Antibody mutations at the surface of a DUF6504 protein

The starting design was an antibody Fv that sat against a strand and the adjoining loop of its target, a DUF6504 domain-containing protein from unclassified Bacillota. Every structure and binding outcome described here came from computational prediction, and none was measured.

Target sequence: MPRFIGKPAEVECSAGSTTPTAFAWNDTEMQVVKIVAEWQDFGFGGAHPIARTWRTRRHRNYYRILCSDGHTYEIYLDRGSGRREWHVYRQVD

Starting design: VH: QVQLQESGGDLVKPGGSLRLSCAASGFTIRHAWMNWVRQAPGKGLEWLSSIASFTGIINYADSVKGRFTISRDNAKNSLYLQMNSLRAEDTAVYYCARNRSSGGGLGGFGYWGQGTLVTVSS VL: QSALTQPPSASGSPGQSVTISCTGTSSNIGGYSYVSWYQQHPGKAPKLMIYEDSERPSGVPDRFSGSKSGNTASLTVSGLQAEDEADYFCSSYDNDEHLVFGGGTKLTVL

Co-folded model of the target and the binder:
Amino acid sequence: MPRFIGKPAEVECSAGSTTPTAFAWNDTEMQVVKIVAEWQDFGFGGAHPIARTWRTRRHRNYYRILCSDGHTYEIYLDRGSGRREWHVYRQVD
Amino acid sequence: QVQLQESGGDLVKPGGSLRLSCAASGFTIRHAWMNWVRQAPGKGLEWLSSIASFTGIINYADSVKGRFTISRDNAKNSLYLQMNSLRAEDTAVYYCARNRSSGGGLGGFGYWGQGTLVTVSS
Amino acid sequence: QSALTQPPSASGSPGQSVTISCTGTSSNIGGYSYVSWYQQHPGKAPKLMIYEDSERPSGVPDRFSGSKSGNTASLTVSGLQAEDEADYFCSSYDNDEHLVFGGGTKLTVL
Repeated sequence: MPRFIGKPAEVECSAGSTTPTAFAWNDTEMQVVKIVAEWQDFGFGGAHPIARTWRTRRHRNYYRILCSDGHTYEIYLDRGSGRREWHVYRQVD
Repeated sequence: QVQLQESGGDLVKPGGSLRLSCAASGFTIRHAWMNWVRQAPGKGLEWLSSIASFTGIINYADSVKGRFTISRDNAKNSLYLQMNSLRAEDTAVYYCARNRSSGGGLGGFGYWGQGTLVTVSS
Repeated sequence: QSALTQPPSASGSPGQSVTISCTGTSSNIGGYSYVSWYQQHPGKAPKLMIYEDSERPSGVPDRFSGSKSGNTASLTVSGLQAEDEADYFCSSYDNDEHLVFGGGTKLTVL
């Protein structure tokens, strides 16, 4: 049963990389068991047509992750608009 | 505001031991990738060790592996470096440093303490 | 011996641009590891000037810029000012997840 989360997250990565090893949001903390999939999303999500520029371009690196609680989550790194912020997007199952 | 304060630097003889402390404030130490870096007088920077945030995975530079031990106490919000079998070449200013970003693993030590001097001499 | 090679010194006159190189191998910079740059004035702790190859922390002037190509990263300081006189260090992770620093470059403003 997919469940939307949509929260900022603190993510630990492997040394020298953006590969997640653990993450947390609110009072929930997860260890990564396995990265099931990884992809990028490029687009103008949410931007008004007249405001569509390289500054408003959505650039997200997504990770689908089997976690220590036995569930699968999707998290992403938001690289759009010069930001370097992680989010927990949803619980897939 | 993030602050880091090292303590415990001293004069010790070769073969001796010393424990350095780093008190952290303005953030929760468990949520940050923490590091020890040293600088010998007149020389460059040398990374010694790190402890990852949530997993607590530890890495050591080859120069100190087996002699130095990094640890943290989340309740005291503090980082430690236990230094054993000290040698003259361990003489340096020792810095506690935190990675800039919540992602942690990319390097970029955005926060540094003032340093504490360790002198190893007969 | 540093795993990353920097020139031991660099110099420029006020207003000029100076570029400091940092050369590694395929096991660090050439392996797509991100490069950081630090400025250190005498008696002070290092200050992060560039992270993730080319990003500036808040408060770092835009006359500091970073780039990377192949095994080599570069720090360029444009519009050189007297306060830019300092030691500069690059850093990168290697394949063993160890952080390595360059040997440092003493930048002199003439």

Residues are numbered sequentially along each chain, not by an antibody scheme. Heavy-chain CDR-H1 and CDR-H2 covered an acidic patch formed by target Glu10, Glu12 and Glu29, while CDR-H3 ran alongside the target and made backbone hydrogen bonds with its Cys13 and Gly16. Light-chain CDR-L3 rested on target Ala15 and Gly16, and CDR-L2 formed salt bridges with target Arg84. Each mutant was built on, and compared with, the best design so far, called the template.

Heavy-chain G104F with light-chain E52Y was predicted to impair binding severely. Heavy-chain Gly104 had only grazed target Val11, whereas light-chain Glu52 had formed a salt bridge with target Arg84. Tyrosine lacks the charge for that bridge, and phenylalanine may have crowded CDR-H3. The mutant could not be placed on the target with confidence, so these reasons remained inferences, and the starting design stayed the template.

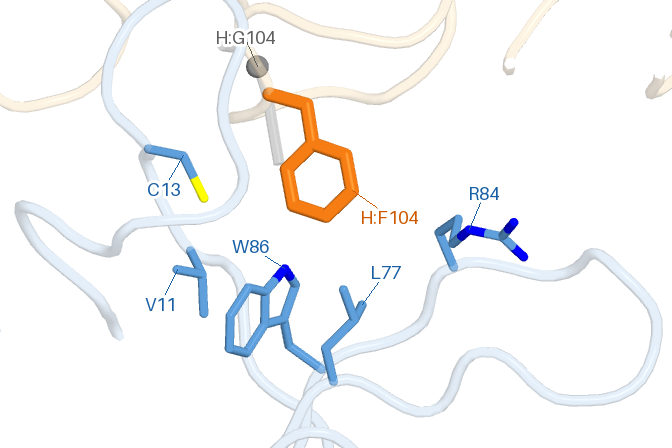
Heavy-chain G104F near target Val11, Cys13 and Trp86, with the old side chain in gray, the new one in orange and target residues in blue. Throughout, dashed lines are the polar contacts of just the one model drawn; the text counts only contacts that most of the models share.

Computed binding went far down with heavy-chain R30M and L106I. Arg30 in CDR-H1 had paired with target Glu29, and Leu106 in CDR-H3 had lain against target Ser17 and Thr18. Methionine keeps much of arginine's length without its charge, and isoleucine branches closer to the backbone than leucine. With no reliable model of the complex, either could have been responsible.

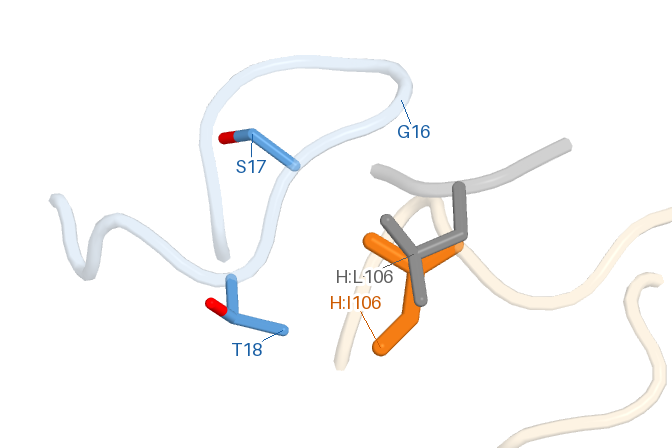
Heavy-chain L106I beside target Gly16, Ser17 and Thr18.

Combining heavy-chain G56L with light-chain E52D lowered computed binding sharply. Heavy-chain Gly56 had no consistent contact to lose, although glycine can allow a turn that leucine would strain. Aspartate kept the charge of light-chain Glu52 but, being one carbon shorter, may have reached target Arg84 less easily. The mutant's placement was too uncertain to check either idea.

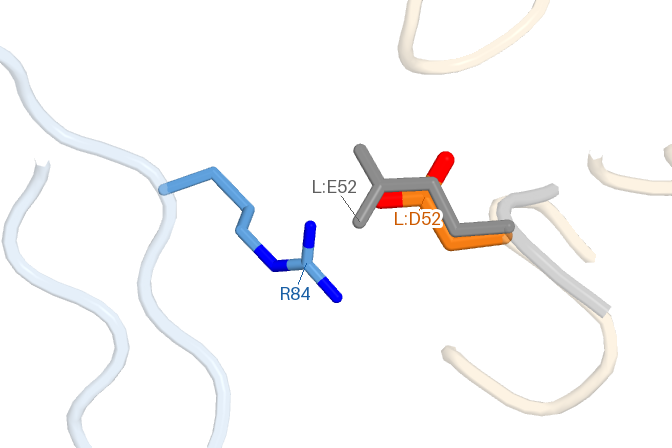
Light-chain E52D with target Arg84.

The heavy-chain pair G56N and S102D was predicted to impair binding greatly, and gave no dependable complex. Ser102 in CDR-H3 had leaned on target Glu10, so aspartate there would have brought like charges together. Repulsion was a plausible cause, but the loss of glycine in CDR-H2 could also have contributed.

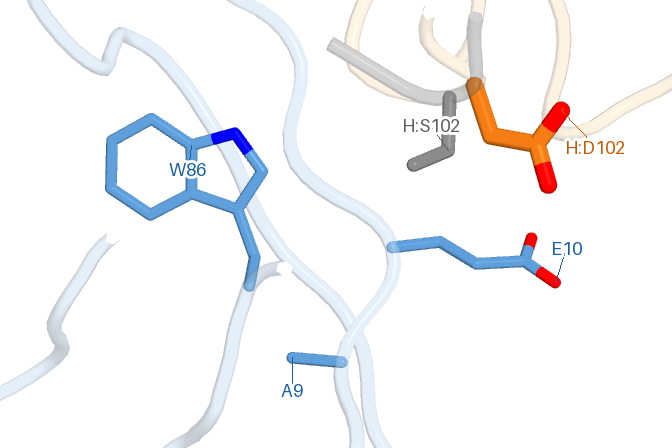
Heavy-chain S102D near target Ala9, Glu10 and Trp86.

With heavy-chain H31E and light-chain Y34E, computed binding fell steeply. Heavy-chain His31 had touched and hydrogen-bonded to target Glu10, while light-chain Tyr34 had merely brushed target Thr18 and Arg79. The new contacts could not be established, but a glutamate facing target Glu10 would probably have replaced a hydrogen bond with repulsion.

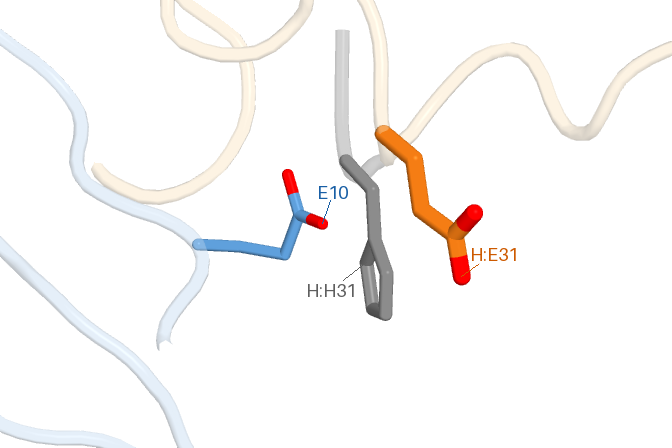
Heavy-chain H31E with target Glu10.

A large predicted loss of binding followed light-chain Y93M and E97H. In CDR-L3, Tyr93 had covered target Ala15 and Gly16, and Glu97 had also touched that alanine. Small residues leave a loop's backbone accessible to a flat ring, which flexible methionine may have replaced poorly. No trustworthy arrangement emerged, and the histidine's share was unknown.

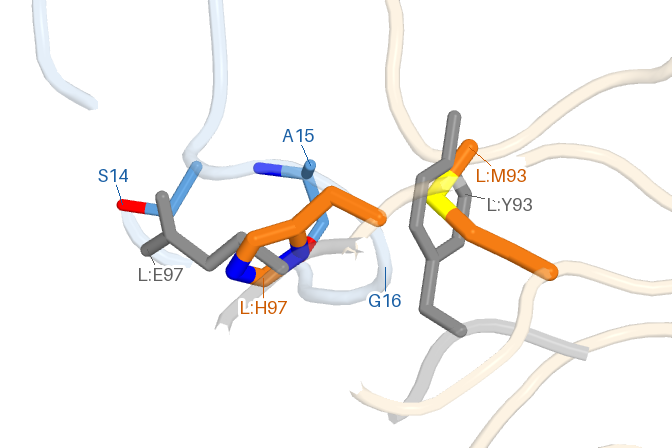
Light-chain Y93M and E97H around target Ser14, Ala15 and Gly16.

Heavy-chain W33L together with light-chain E52V sent computed binding far down, leaving the antibody without a well-defined position. Heavy-chain Trp33 had spanned target Glu12 and Ala15, touching both strand and loop. Leucine offers less surface for that role, and valine could not preserve the light-chain salt bridge to target Arg84, so both chains may have lost support.

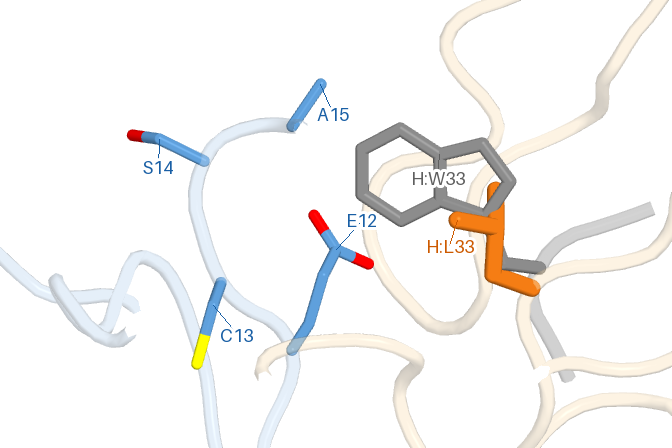
Heavy-chain W33L beside target Glu12, Cys13, Ser14 and Ala15.

The mutant carrying heavy-chain G103Y and light-chain E97L was predicted to bind much more weakly. Heavy-chain Gly103 had shared a backbone hydrogen bond with target Cys13, and light-chain Glu97 had rested on target Ala15. Backbone pairing needs a close approach and suitable geometry, which a tyrosine might have disturbed. The modelled complex was too uncertain to show this.

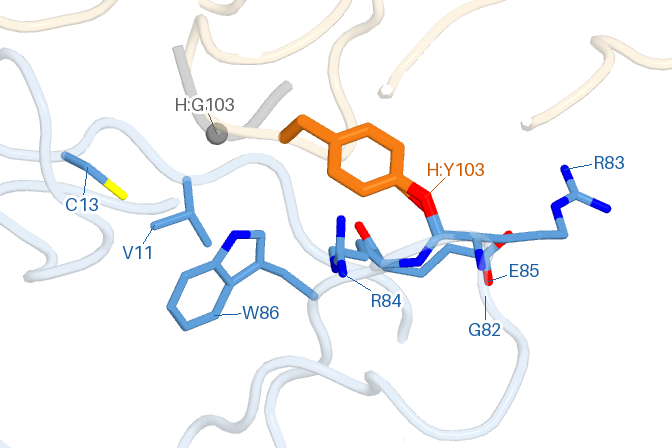
Heavy-chain G103Y among target Val11, Cys13, Arg84 and Trp86.

Heavy-chain S53A and S102D strongly impaired predicted binding, with no reliable placement. Ser53 in CDR-H2 had hydrogen-bonded to target Glu12 through both backbone and side chain, and alanine removed the hydroxyl. Aspartate in CDR-H3 again risked repelling target Glu10, although it was never tested alone.

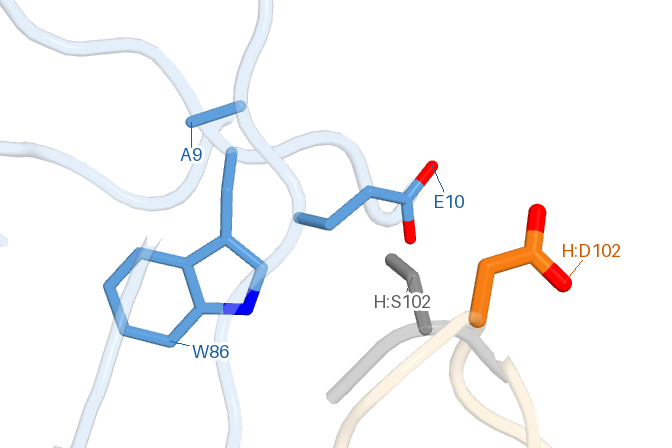
Heavy-chain S102D shown with target Ala9, Glu10 and Trp86.

Computed binding dropped a long way with heavy-chain G103R and L106F. Both mutations added bulk to CDR-H3, where Gly103 had paired with the backbone of target Cys13 and Leu106 had met target Ser17 and Thr18. The loop may no longer have fitted, though the prediction did not settle on a bound arrangement.

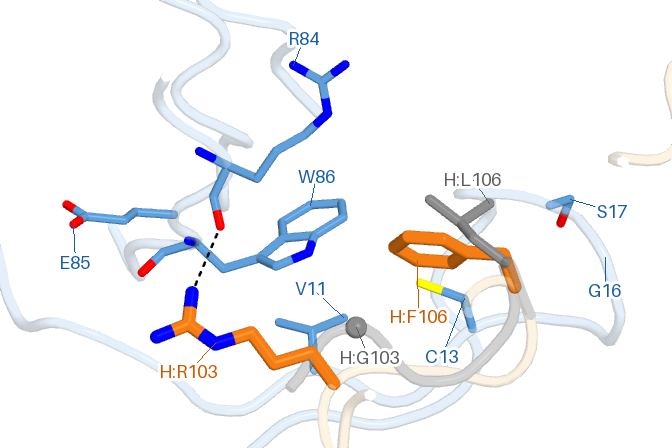
Heavy-chain G103R and L106F near target Cys13, Gly16, Ser17 and Trp86.

Pairing heavy-chain G105S with light-chain Y93R was predicted to impair binding heavily. Heavy-chain Gly105 had made a backbone hydrogen bond with target Gly16, which light-chain Tyr93 also touched. The new contacts were unresolved, but serine may have restricted the backbone, while arginine brought a charge to a stretch of target loop with no acidic side chain.

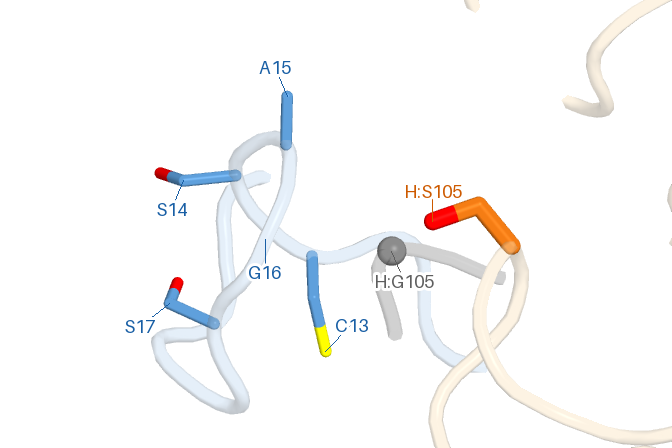
Heavy-chain G105S alongside the target segment from Cys13 to Ser17.

For heavy-chain G103F with light-chain Y93P, computed binding went down greatly and no credible complex emerged. Phenylalanine put a ring where the heavy-chain backbone had met target Cys13. Proline removed the light-chain ring from target Ala15 and Gly16 and may also have reshaped CDR-L3.

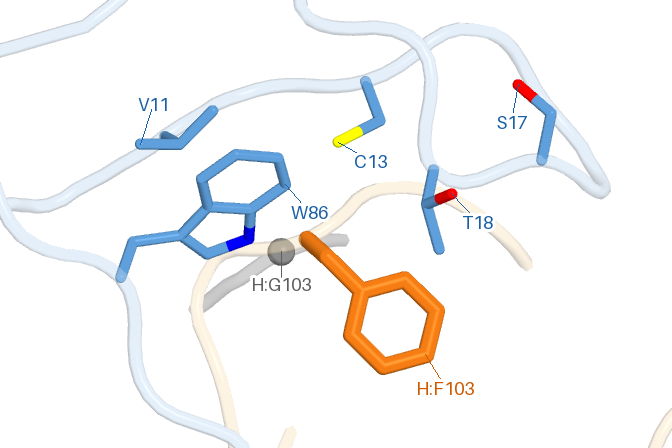
Heavy-chain G103F near target Val11, Cys13, Thr18 and Trp86.

Heavy-chain S102G and light-chain E97D were predicted to impair binding, though less drastically than the preceding mutations. Both trimmed residues that had touched the target, at its Glu10 and Ala15 respectively. Lost packing was a possible reason, but the mutant's position was again uncertain. The starting design remained the template.

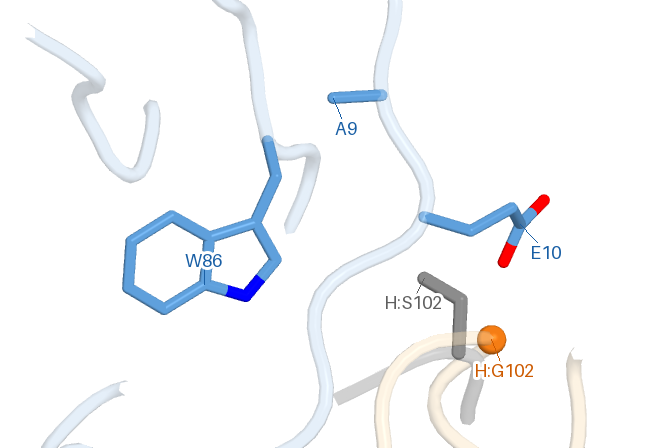
Heavy-chain S102G beside target Ala9, Glu10 and Trp86.

With heavy-chain H31R and S102K, computed binding went up. Where heavy-chain His31 had hydrogen-bonded to target Glu10, arginine formed a salt bridge, kept the packing and added a hydrogen bond to the backbone of target Asn26. Heavy-chain Lys102 lay against target Glu10 as serine had. Positive charge probably suited this acidic patch, consistent with the losses in mutants that put acids at these positions, although neither mutation could be credited alone. Both were carried forward in the new template.

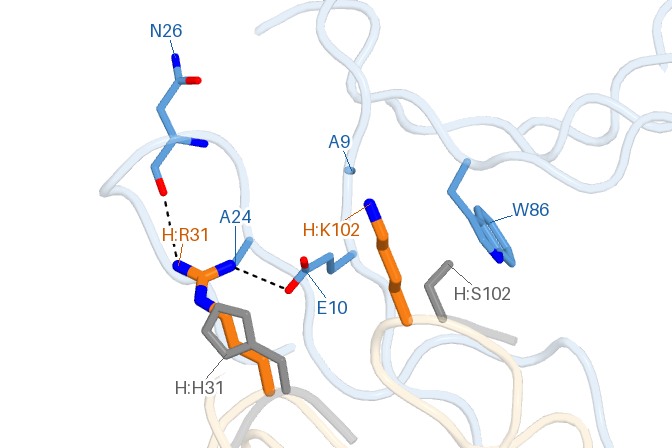
Heavy-chain H31R and S102K around target Glu10, Asn26 and Trp86.

On that template, heavy-chain L106S and light-chain Y34F were predicted to improve binding. Heavy-chain Ser106 kept leucine's contact with target Thr18 but gave up target Ser17. Light-chain Tyr34 had only skimmed target Gly16 in the template, whereas phenylalanine lay against target Gly16, Ser17 and Thr18 and made a backbone hydrogen bond with that glycine. Elsewhere, heavy-chain Gly104 gained a backbone hydrogen bond with target Cys13, light-chain Glu55 gained packing against target Arg84, and heavy-chain Thr55 lost touch with target Thr21. The smaller serine and the ring without its hydroxyl may together have let the target loop settle closer to the light chain. This mutant became the template.

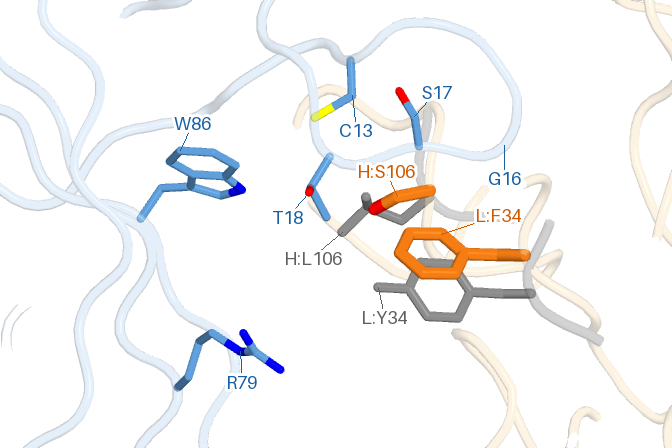
Heavy-chain L106S and light-chain Y34F around target Cys13, Gly16, Ser17 and Thr18.

Heavy-chain F54R and G103T brought computed binding far down. Phe54 in CDR-H2 had spread across target Glu10, Ala22, Phe23, Ala24 and Glu29. Arginine retained only Ala22 from that packing, although it formed salt bridges with target Glu10 and Glu29, kept the backbone hydrogen bond to target Glu12 and added one to target Gln31. Heavy-chain Thr103, like the template's glycine, made only glancing contact with target Glu10, Val11 and Glu12.

The neighbours shifted too. Heavy-chain Arg31 switched its salt bridge from target Glu10 to Glu29, heavy-chain Lys102 left target Glu10, and heavy-chain Gly104 lost its bond to target Cys13, while heavy-chain Thr55 regained target Thr21. The new salt bridges apparently did not repay the lost aromatic packing and backbone pairing, and the template was kept.

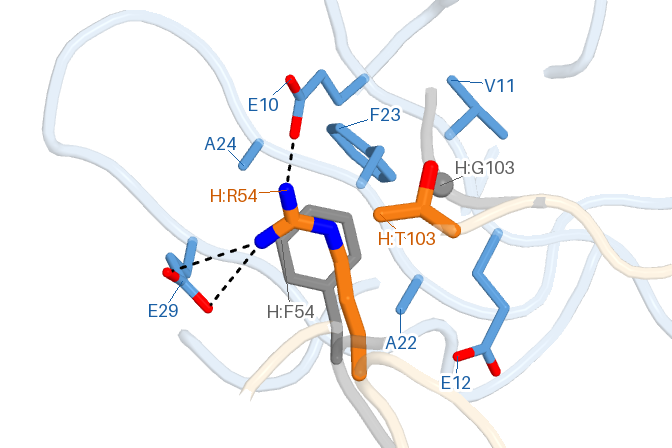
Heavy-chain F54R and G103T near target Glu10, Glu12, Ala22, Phe23, Ala24 and Glu29.

Heavy-chain G105D with light-chain Y93R was predicted to impair binding severely, and neither mutation was kept. They altered the heavy-chain glycine bonded to target Gly16 and the light-chain ring over target Ala15 and Gly16, and the antibody could not be reliably placed. Because both mutants at heavy-chain Gly105 also carried light-chain Y93R, the need for glycine could not be separated from the need for tyrosine.

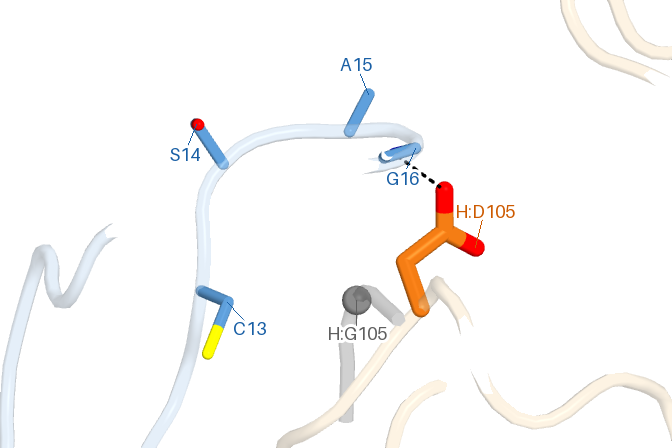
Heavy-chain G105D beside target Cys13, Ser14, Ala15 and Gly16.

The best design overall carried heavy-chain H31R, S102K and L106S with light-chain Y34F. Its computed binding was far better than that of the starting design, and its interface was predicted with moderate confidence.

Final design: VH: QVQLQESGGDLVKPGGSLRLSCAASGFTIRRAWMNWVRQAPGKGLEWLSSIASFTGIINYADSVKGRFTISRDNAKNSLYLQMNSLRAEDTAVYYCARNRSKGGGSGGFGYWGQGTLVTVSS VL: QSALTQPPSASGSPGQSVTISCTGTSSNIGGYSFVSWYQQHPGKAPKLMIYEDSERPSGVPDRFSGSKSGNTASLTVSGLQAEDEADYFCSSYDNDEHLVFGGGTKLTVL

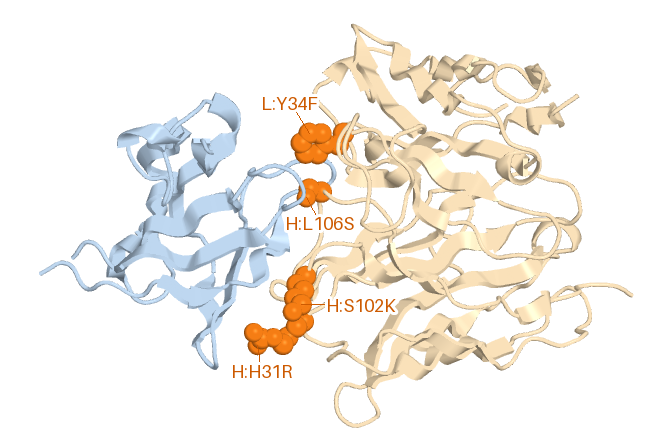
The whole final complex, with the target in pale blue, the binder in pale orange and the side chains that differ from the start as orange spheres.

Since mutations always came in pairs, the preferences of single positions remained inferences. At the acidic patch, the predictions favored positive side chains, with heavy-chain Arg30 facing target Glu29 and heavy-chain Arg31 and Lys102 at target Glu10. They also favored keeping the rings of heavy-chain Trp33 and Phe54 for packing, and the hydroxyls of heavy-chain Ser53 and Thr55 for bonding to target Glu12. Along the target from Cys13 to Thr18, the favored design had glycines at heavy-chain positions 103 to 105, a small serine at 106, and light-chain Phe34, Tyr93 and Glu97 against the loop. Acidic light-chain Glu52 and Glu55 complemented target Arg84. The predictions argued against placing acids beside target Glu10, adding bulk to the CDR-H3 glycines, disturbing the salt bridges to target Glu29 and Arg84, and trading a well-packed aromatic ring for a smaller or charged side chain.